Nanobody substitutions against a YqcC-like protein

A helix-borne tryptophan, neighboured by a loop with two consecutive prolines, marks this site on the target, a YqcC-like domain-containing protein from Pseudomonadota.

Target sequence: MDNQHMFQLMRELEQEMRTLGLWSGMPPSAEAMSSVMPFMYDTLRFHEWLQWVFVPRTQALMDAGRPLPGNCHIHPLAEHELARLDLESGKLLEIILRIDNTMNMDHEDQTE

Starting nanobody (VHH): EVQLVESGGGLVQAGGSLRLSCVASGITLSSLLLAWYRQPPGNERDWVATIQGGSTNYADSVKGRFTVSRDNAKNTLYLQMNSLEPEDTATYYCWDLTHLIWGQGTLVTVSS

Predicted starting complex, target first:
């Protein structure tokens, strides 16, 4: 129940990424997915990290009943990275901001 | 321990069909990002198909002939392979991209 808003945000994120042409069918290589860098910035573009890492891992945590991580600051990175794509990314950025806010609020509630 | 175990491989004539299974233990498949890969003899692993939720994607070489599906009640990923060609000969692996876990593989041999 607590995670229903986050599930909805994951669906909105996928839908907007598809609208912008940022949702691909072919996954990254096993080597690329093994990166230990933040956001896997050495092997993945930001929207690839969202699709292949952030969304699936967030959904798996929620399905397992595990707490979502706090201290989530994806939106500033998204602003920087999406500006480079010359896309109308305002709606996507709004969704990402709501994800950040929801993630940080849920974390605080769990630690209280 | 988390394990993925593939089965259903074997020898089949060109034009034939096989259904591969990948049974998971220690983990629930329902929301995971899952894929089938194959490794032809002497070659690298090639992507075959991906499933996440209700969304599926296929490599061009198998599109229209192969179908990936999931039975959450049986915790099992399937690959239905129709109209098999000798070029489909490979060891087939299931991959949990969410947690980076591979199965052991099952050999499919397609004879002319």
């Amino acid at each position: 129940m607590d995670n229903q808003h986050m599930f909805q945000l994951m669906r909105e994120l996928e839908q907007e990424m598809r609208t912008l042409g940022l949702w691909s069918g072919m996954p990254p290589s096993a080597e690329a997915m093994s990166s230990v860098m933040p956001f896997m910035y050495d092997t993945l573009r930001f929207h690839e990290w969202l699709q292949w890492v952030f969304v699936p891992r967030t959904q798996a945590l929620m399905d397992a009943g595990r707490p979502l991580p706090g201290n989530c600051h994806i939106h500033p990175l998204a602003e920087h990275e999406l500006a480079r794509l010359d896309l109308e990314s305002g709606k996507l950025l709004e969704i990402i901001l709501r994800i950040d806010n929801t993630m940080n609020m849920d974390h605080e509630d769990q630690t209280e | 321990e988390v394990q993925l175990v593939e089965s259903g491989g074997g020898l089949v004539q060109a034009g034939g069909s096989l259904r591969l299974s990948c049974v998971a233990s220690g983990i629930t498949l329902s929301s995971l990002l899952l894929a089938w890969y194959r490794q032809p003899p002497g070659n690298e692993r090639d992507w075959v198909a991906t499933i996440q939720g209700g969304s599926t994607n296929y490599a061009d070489s198998v599109k229209g002939r192969f179908t990936v599906s999931r039975d959450n009640a049986k915790n099992t990923l399937y690959l239905q392979m129709n109209s098999l060609e000798p070029e489909d000969t490979a060891t087939y692996y299931c991959w949990d991209l969410t947690h980076l876990i591979w199965g052991q593989g099952t050999l499919v041999t397609v004879s002319s």

All structures and outcomes here come from computation, not from measurement. Residues are numbered sequentially along each chain, without an antibody scheme, and every substitution is in the binder.

1. Q: Gly53, in the binder's CDR2, has no lasting target contact. Following G53W, how does binding compare with the starting design? A: It is predicted to be comparable. The tryptophan finds no steady partner either, so the starting design remains the running best.

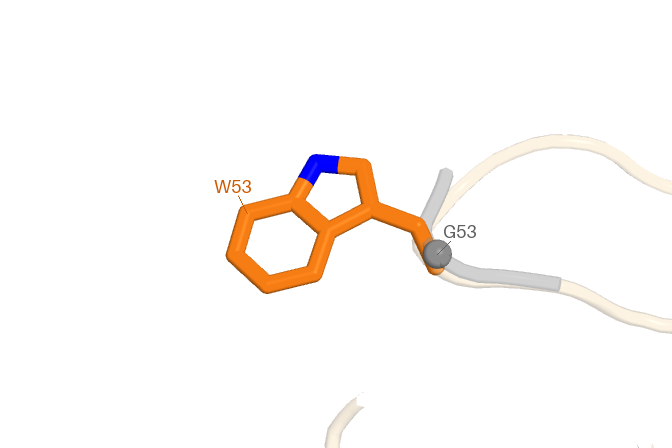
G53W, with the old side chain gray and the new one orange; target residues, otherwise blue, are too distant to draw. Dashes in these pictures mark polar contacts in a single prediction; the discussion ignores those that don't recur across predictions.

2. Q: In CDR3, Leu97 rests on target Pro27, while Thr98 lies against target Arg57 and hydrogen-bonds to it through the backbone. With L97R and T98I, does the binder hold on any differently? A: Yes, its predicted hold is far weaker. No reliable pose emerges, and neither substitution can be blamed alone.

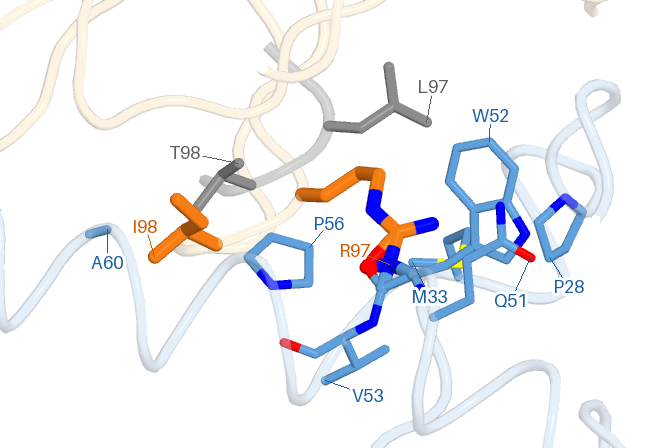
L97R and T98I near target Met33, Trp52 and Pro56.

3. Q: Is T98S, which changes only that partner of target Arg57, worth synthesizing for tighter binding? A: No, it is predicted to bind far worse. The binder's placement is uncertain. Serine keeps the hydroxyl but lacks the methyl, which may support packing or loop shape.

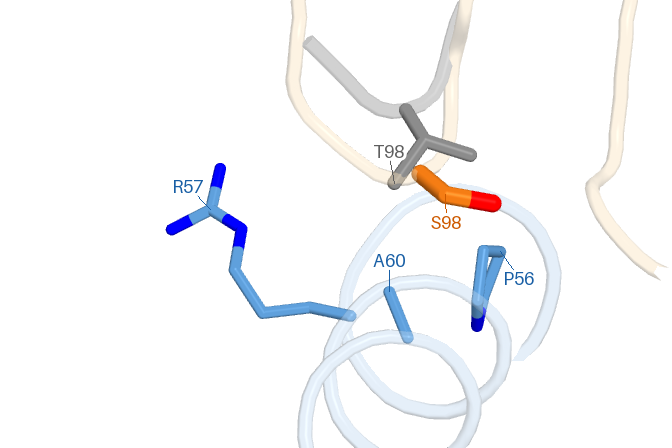
T98S beside target Pro56, Arg57 and Ala60.

4. Q: Binder Gln52 hydrogen-bonds to target Gln59. Following Q52L, how does the binder compare with the running best? A: It is predicted to bind worse. No dependable structure shows why, though leucine's side chain cannot make that hydrogen bond.

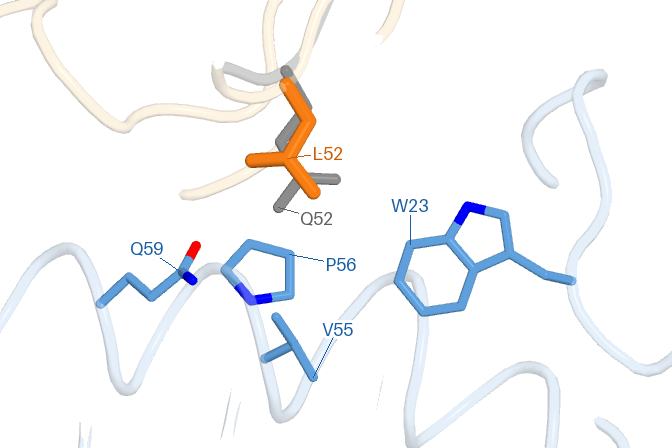
Q52L among target Trp23, Val55, Pro56 and Gln59.

5. Q: Leu33 in CDR1 sits against target Trp52 and Pro56. If we swap in L33W, does the hold change? A: Yes, the modelled hold improves, making this the running best. Trp33 keeps both partners and adds target Trp23, Gln51 and Val55. Its broad ring probably covers a largely hydrophobic patch that leucine only partly reaches.

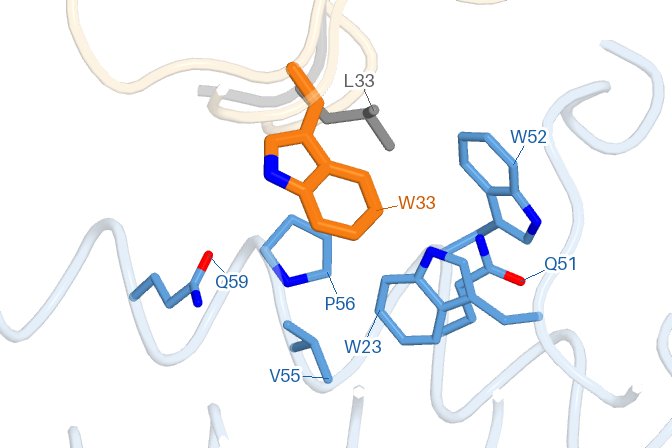
L33W with target Trp23, Gln51, Trp52, Val55 and Pro56.

6. Q: Binder Leu97 now touches target Pro27 and Trp52. Is L97P worth making? A: No, predicted binding is far worse. Proline leaves both partners and merely grazes target Met33 and Arg57, while binder Trp33 loses much of its patch. The short, rigid residue may reshape CDR3 and shift the binder.

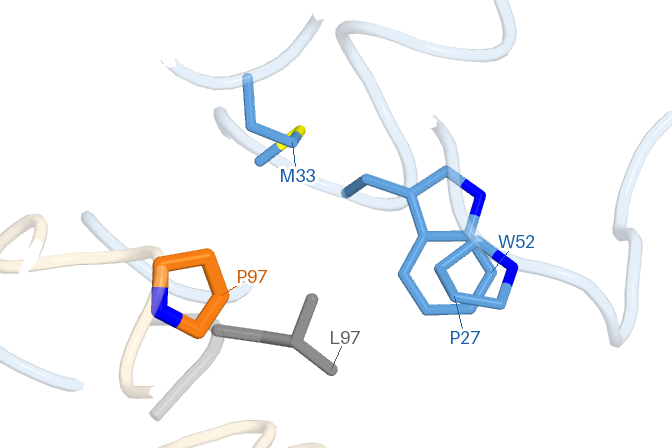
L97P near target Pro27, Met33 and Trp52.

7. Q: Thr50 in CDR2 meets target Trp52, and His99 in CDR3 brushes target Ala60. How does the binder compare after T50V and H99Y? A: It is expected to bind far worse. Without a trustworthy pose, contacts cannot explain the drop or separate the two substitutions.

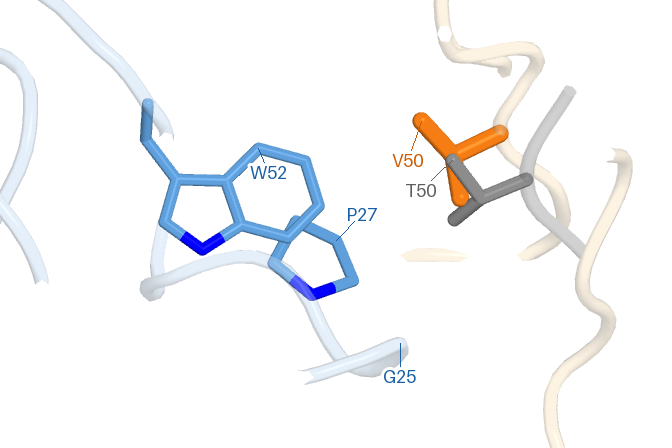
T50V beside target Gly25, Pro27 and Trp52.

8. Q: Binder Gly53 still lacks a steady partner, and Asn57 in CDR2 lies against target Gly25. Do G53W and N57D alter the hold? A: Yes, the predicted hold is better, and both carry forward. Asp57 stays on target Gly25, while Trp53 settles against target Met10, Arg11, Glu14 and Val55 and hydrogen-bonds to Gln59. Since G53W made little difference in round 1, this fit may depend on binder Trp33, Asp57 or both.

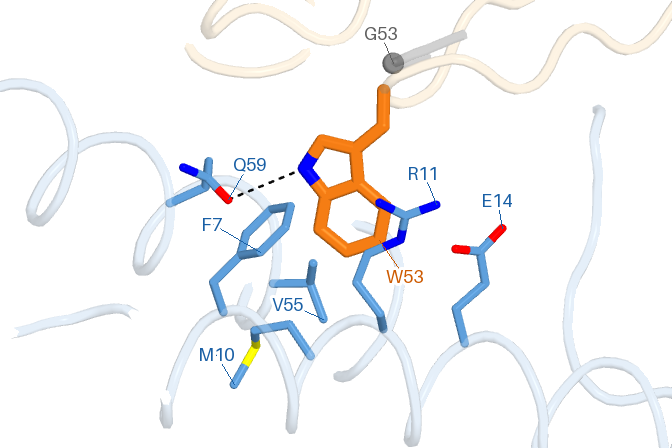
G53W with target Met10, Arg11, Glu14, Val55 and Gln59.

9. Q: Binder Gln52 now contacts target Trp23 and Trp52, with hydrogen bonds to Gln51 and the Ser24 backbone. Is Q52R worth synthesizing? A: No, computed binding is far worse. Arginine forms a salt bridge with target Glu14 but sits near positively charged Arg18, and binder Trp53 loses target Met10, Arg11 and Glu14. The bridge apparently cannot replace glutamine's snug polar fit.

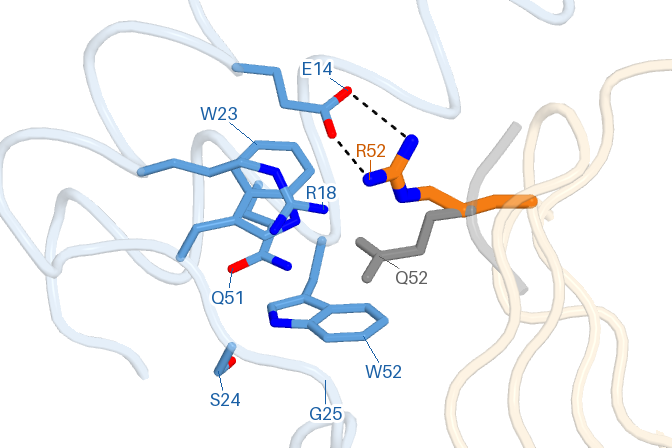
Q52R among target Glu14, Arg18, Trp23, Ser24 and Gln51.

10. Q: Binder Leu97 spans target Pro27 and Trp52, while Thr98 only skims target Pro56 and Ala60. Following L97F and T98I, how does binding compare? A: It is predicted to be worse. Phe97 retains only target Trp52, Ile98 meets target Pro56, and binder Trp33 loses target Gln51 and Trp52. The added bulk may nudge the binder out of place.

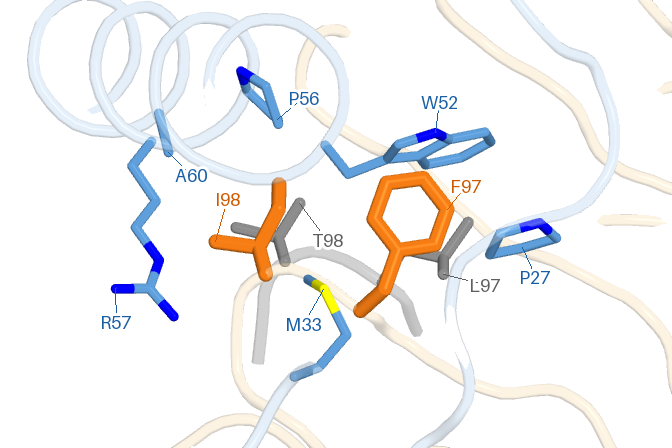
L97F and T98I near target Pro27, Trp52 and Pro56.

11. Q: Binder Trp33 and Gln52 both engage target Trp23, Gln51 and Trp52. With W33F and Q52R, is the hold any different? A: Yes, the modelled hold is far weaker. Phe33 misses target Val55, Arg52 pairs with target Glu14, and binder Trp53 again sheds contacts. Round 9 suggests that arginine alone could account for this.

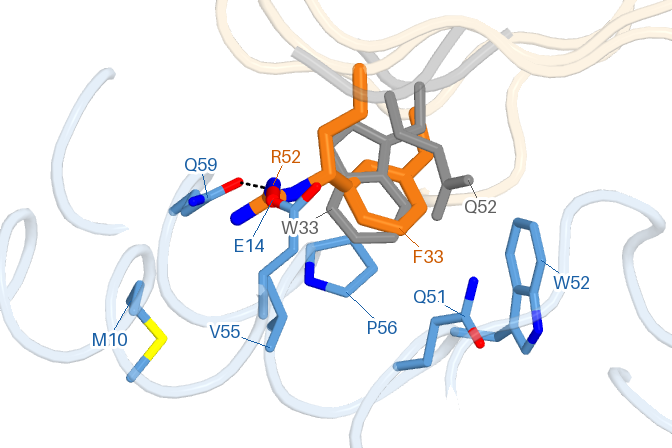
W33F and Q52R with target Glu14, Trp52, Val55 and Gln59.

12. Q: Ser55 in CDR2 makes glancing contact with target Glu14 and Arg18. Is S55T worth making? A: Likely yes: predicted binding improves, and it joins the running best. Threonine touches those residues just as lightly, but binder Tyr37 gains target Pro27 and binder Trp53 gains target Phe7. The benefit may be indirect, with the branched side chain steadying CDR2.

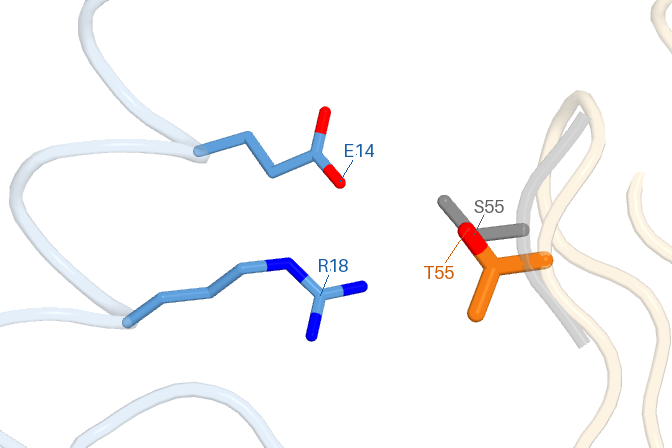
S55T beside target Glu14 and Arg18.

13. Q: Binder Trp33 covers the patch around target Trp52, which Leu97 also touches along with target Pro27. How does the binder compare after W33Q and L97Q? A: It is predicted to bind far worse. Gln97 keeps leucine's partners, while Gln33 hydrogen-bonds to the target Gln51 backbone but loses Trp23 and Val55. Polar amides probably suit this oily surface poorly.

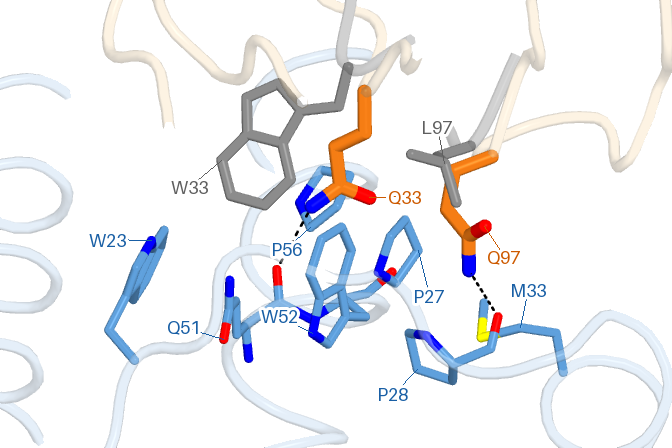
W33Q and L97Q among target Trp23, Pro27, Gln51 and Trp52.

14. Q: In CDR3, Leu97 leans on target Pro27 and Trp52, and Leu100 on target Met33. If we swap in L97I and L100N, does the hold change? A: Yes, the computed hold is better, and both are kept. Ile97 preserves its partners, while Asn100 hydrogen-bonds to target Ser34 and the Ala30 backbone. Those bonds plausibly help, though neither substitution is tested alone.

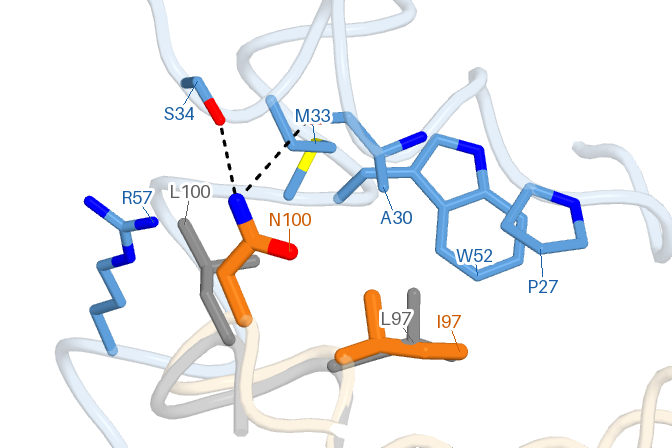
L97I and L100N with target Pro27, Ala30, Ser34 and Trp52.

15. Q: Binder Thr50 touches target Trp52 and hydrogen-bonds to the Gly25 backbone; Trp95 in CDR3 covers target Pro27, Ala30 and Met33. Is T50N with W95F worth synthesizing? A: No, expected binding is far worse. Asn50 keeps the hydrogen bond but leaves target Trp52, and the smaller Phe95 has no stable contact. Lost packing at either position could be responsible.

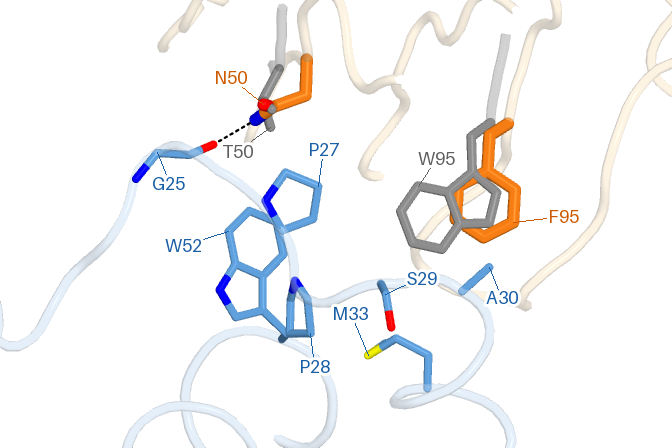
T50N and W95F near target Gly25, Pro27, Ala30, Met33 and Trp52.

16. Q: Binder Trp33 reaches target Trp23, Gln51, Trp52, Val55 and Pro56. Following W33L, how does binding compare with the running best? A: It is predicted to be far worse. Leucine retains only target Trp52 and Pro56, and binder Gln52 loses its hydrogen bonds. The large ring therefore seems both to fill the patch and to position its neighbour.

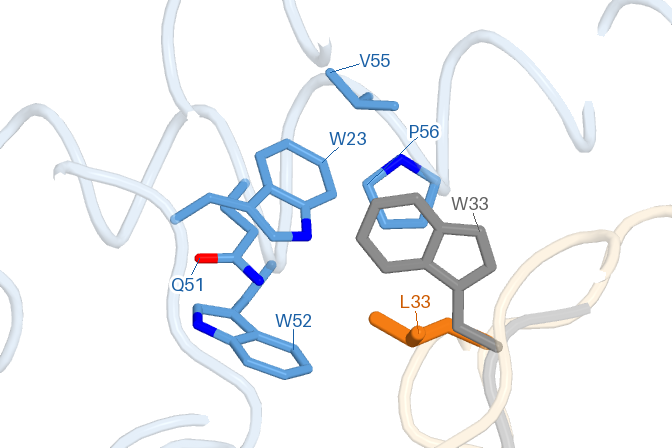
W33L among target Trp23, Gln51, Trp52, Val55 and Pro56.

17. Q: Binder Thr98 now lies against target Pro56 and Arg57, with a backbone hydrogen bond to the latter. Does T98Q change the hold? A: Yes, the predicted hold weakens. Gln98 keeps only target Pro56, and binder Ser31 loses its hydrogen bond to target Asp63. Together with round 3, this suggests a preference for threonine's compact, branched shape.

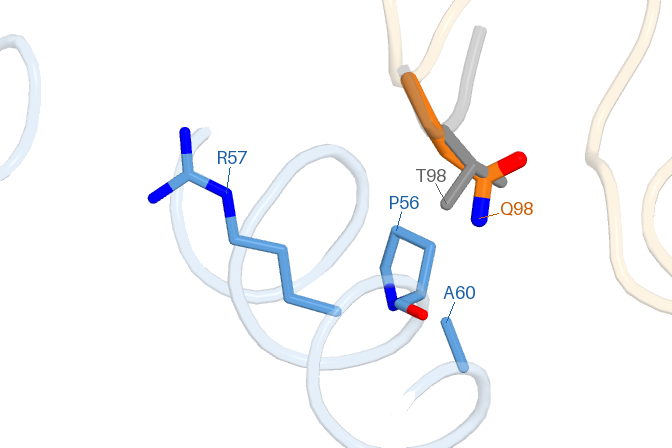
T98Q beside target Pro56, Arg57 and Ala60.

18. Q: Binder Asp57 rests on target Gly25. Is D57M worth making for tighter binding? A: No, it is predicted to bind worse. Methionine keeps that contact, while binder Trp53 loses target Phe7. The contacts explain little, though removing a negative charge may matter.

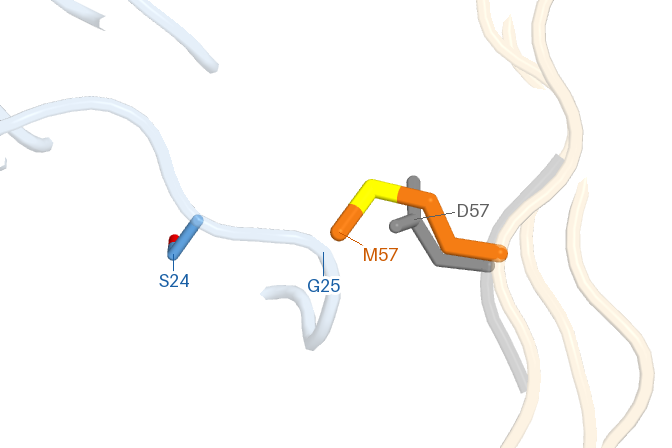
D57M near target Ser24 and Gly25.

The overall best design comes from round 14 and carries L33W, G53W, S55T, N57D, L97I and L100N. It is predicted to bind far better than the start, and its interface is modelled with confidence.

Final sequence: EVQLVESGGGLVQAGGSLRLSCVASGITLSSLWLAWYRQPPGNERDWVATIQWGTTDYADSVKGRFTVSRDNAKNTLYLQMNSLEPEDTATYYCWDITHNIWGQGTLVTVSS

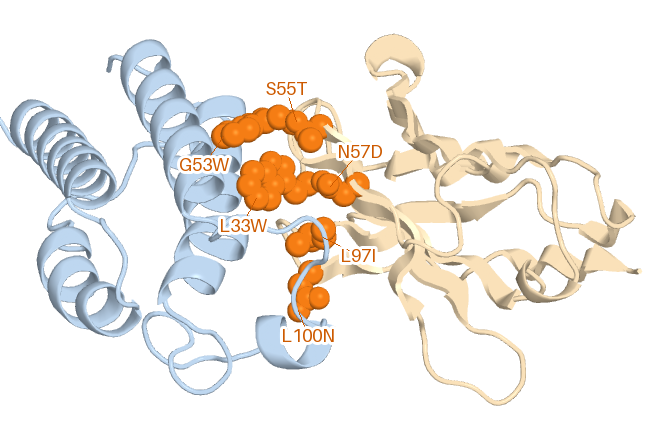
The final complex, with the target pale blue, the binder pale orange and side chains that differ from the start as orange spheres.

The predictions favor large aromatic side chains on the target's nonpolar surfaces: binder Trp33 on the patch around target Trp23 and Trp52 and, with less direct evidence, binder Trp53 by target Phe7 and Met10 and binder Trp95 over target Pro27, Ala30 and Met33. Binder position 97 suits a branched aliphatic residue, isoleucine or leucine.

Around these, they favor modestly sized polar residues on the binder: Thr50, Gln52, Thr98 and Asn100 for hydrogen bonds, with Thr55 and Asp57 in support. They argue against shrinking position 33, putting arginine or leucine at 52, proline at 97 or methionine at 57, and replacing Thr98 with serine or glutamine.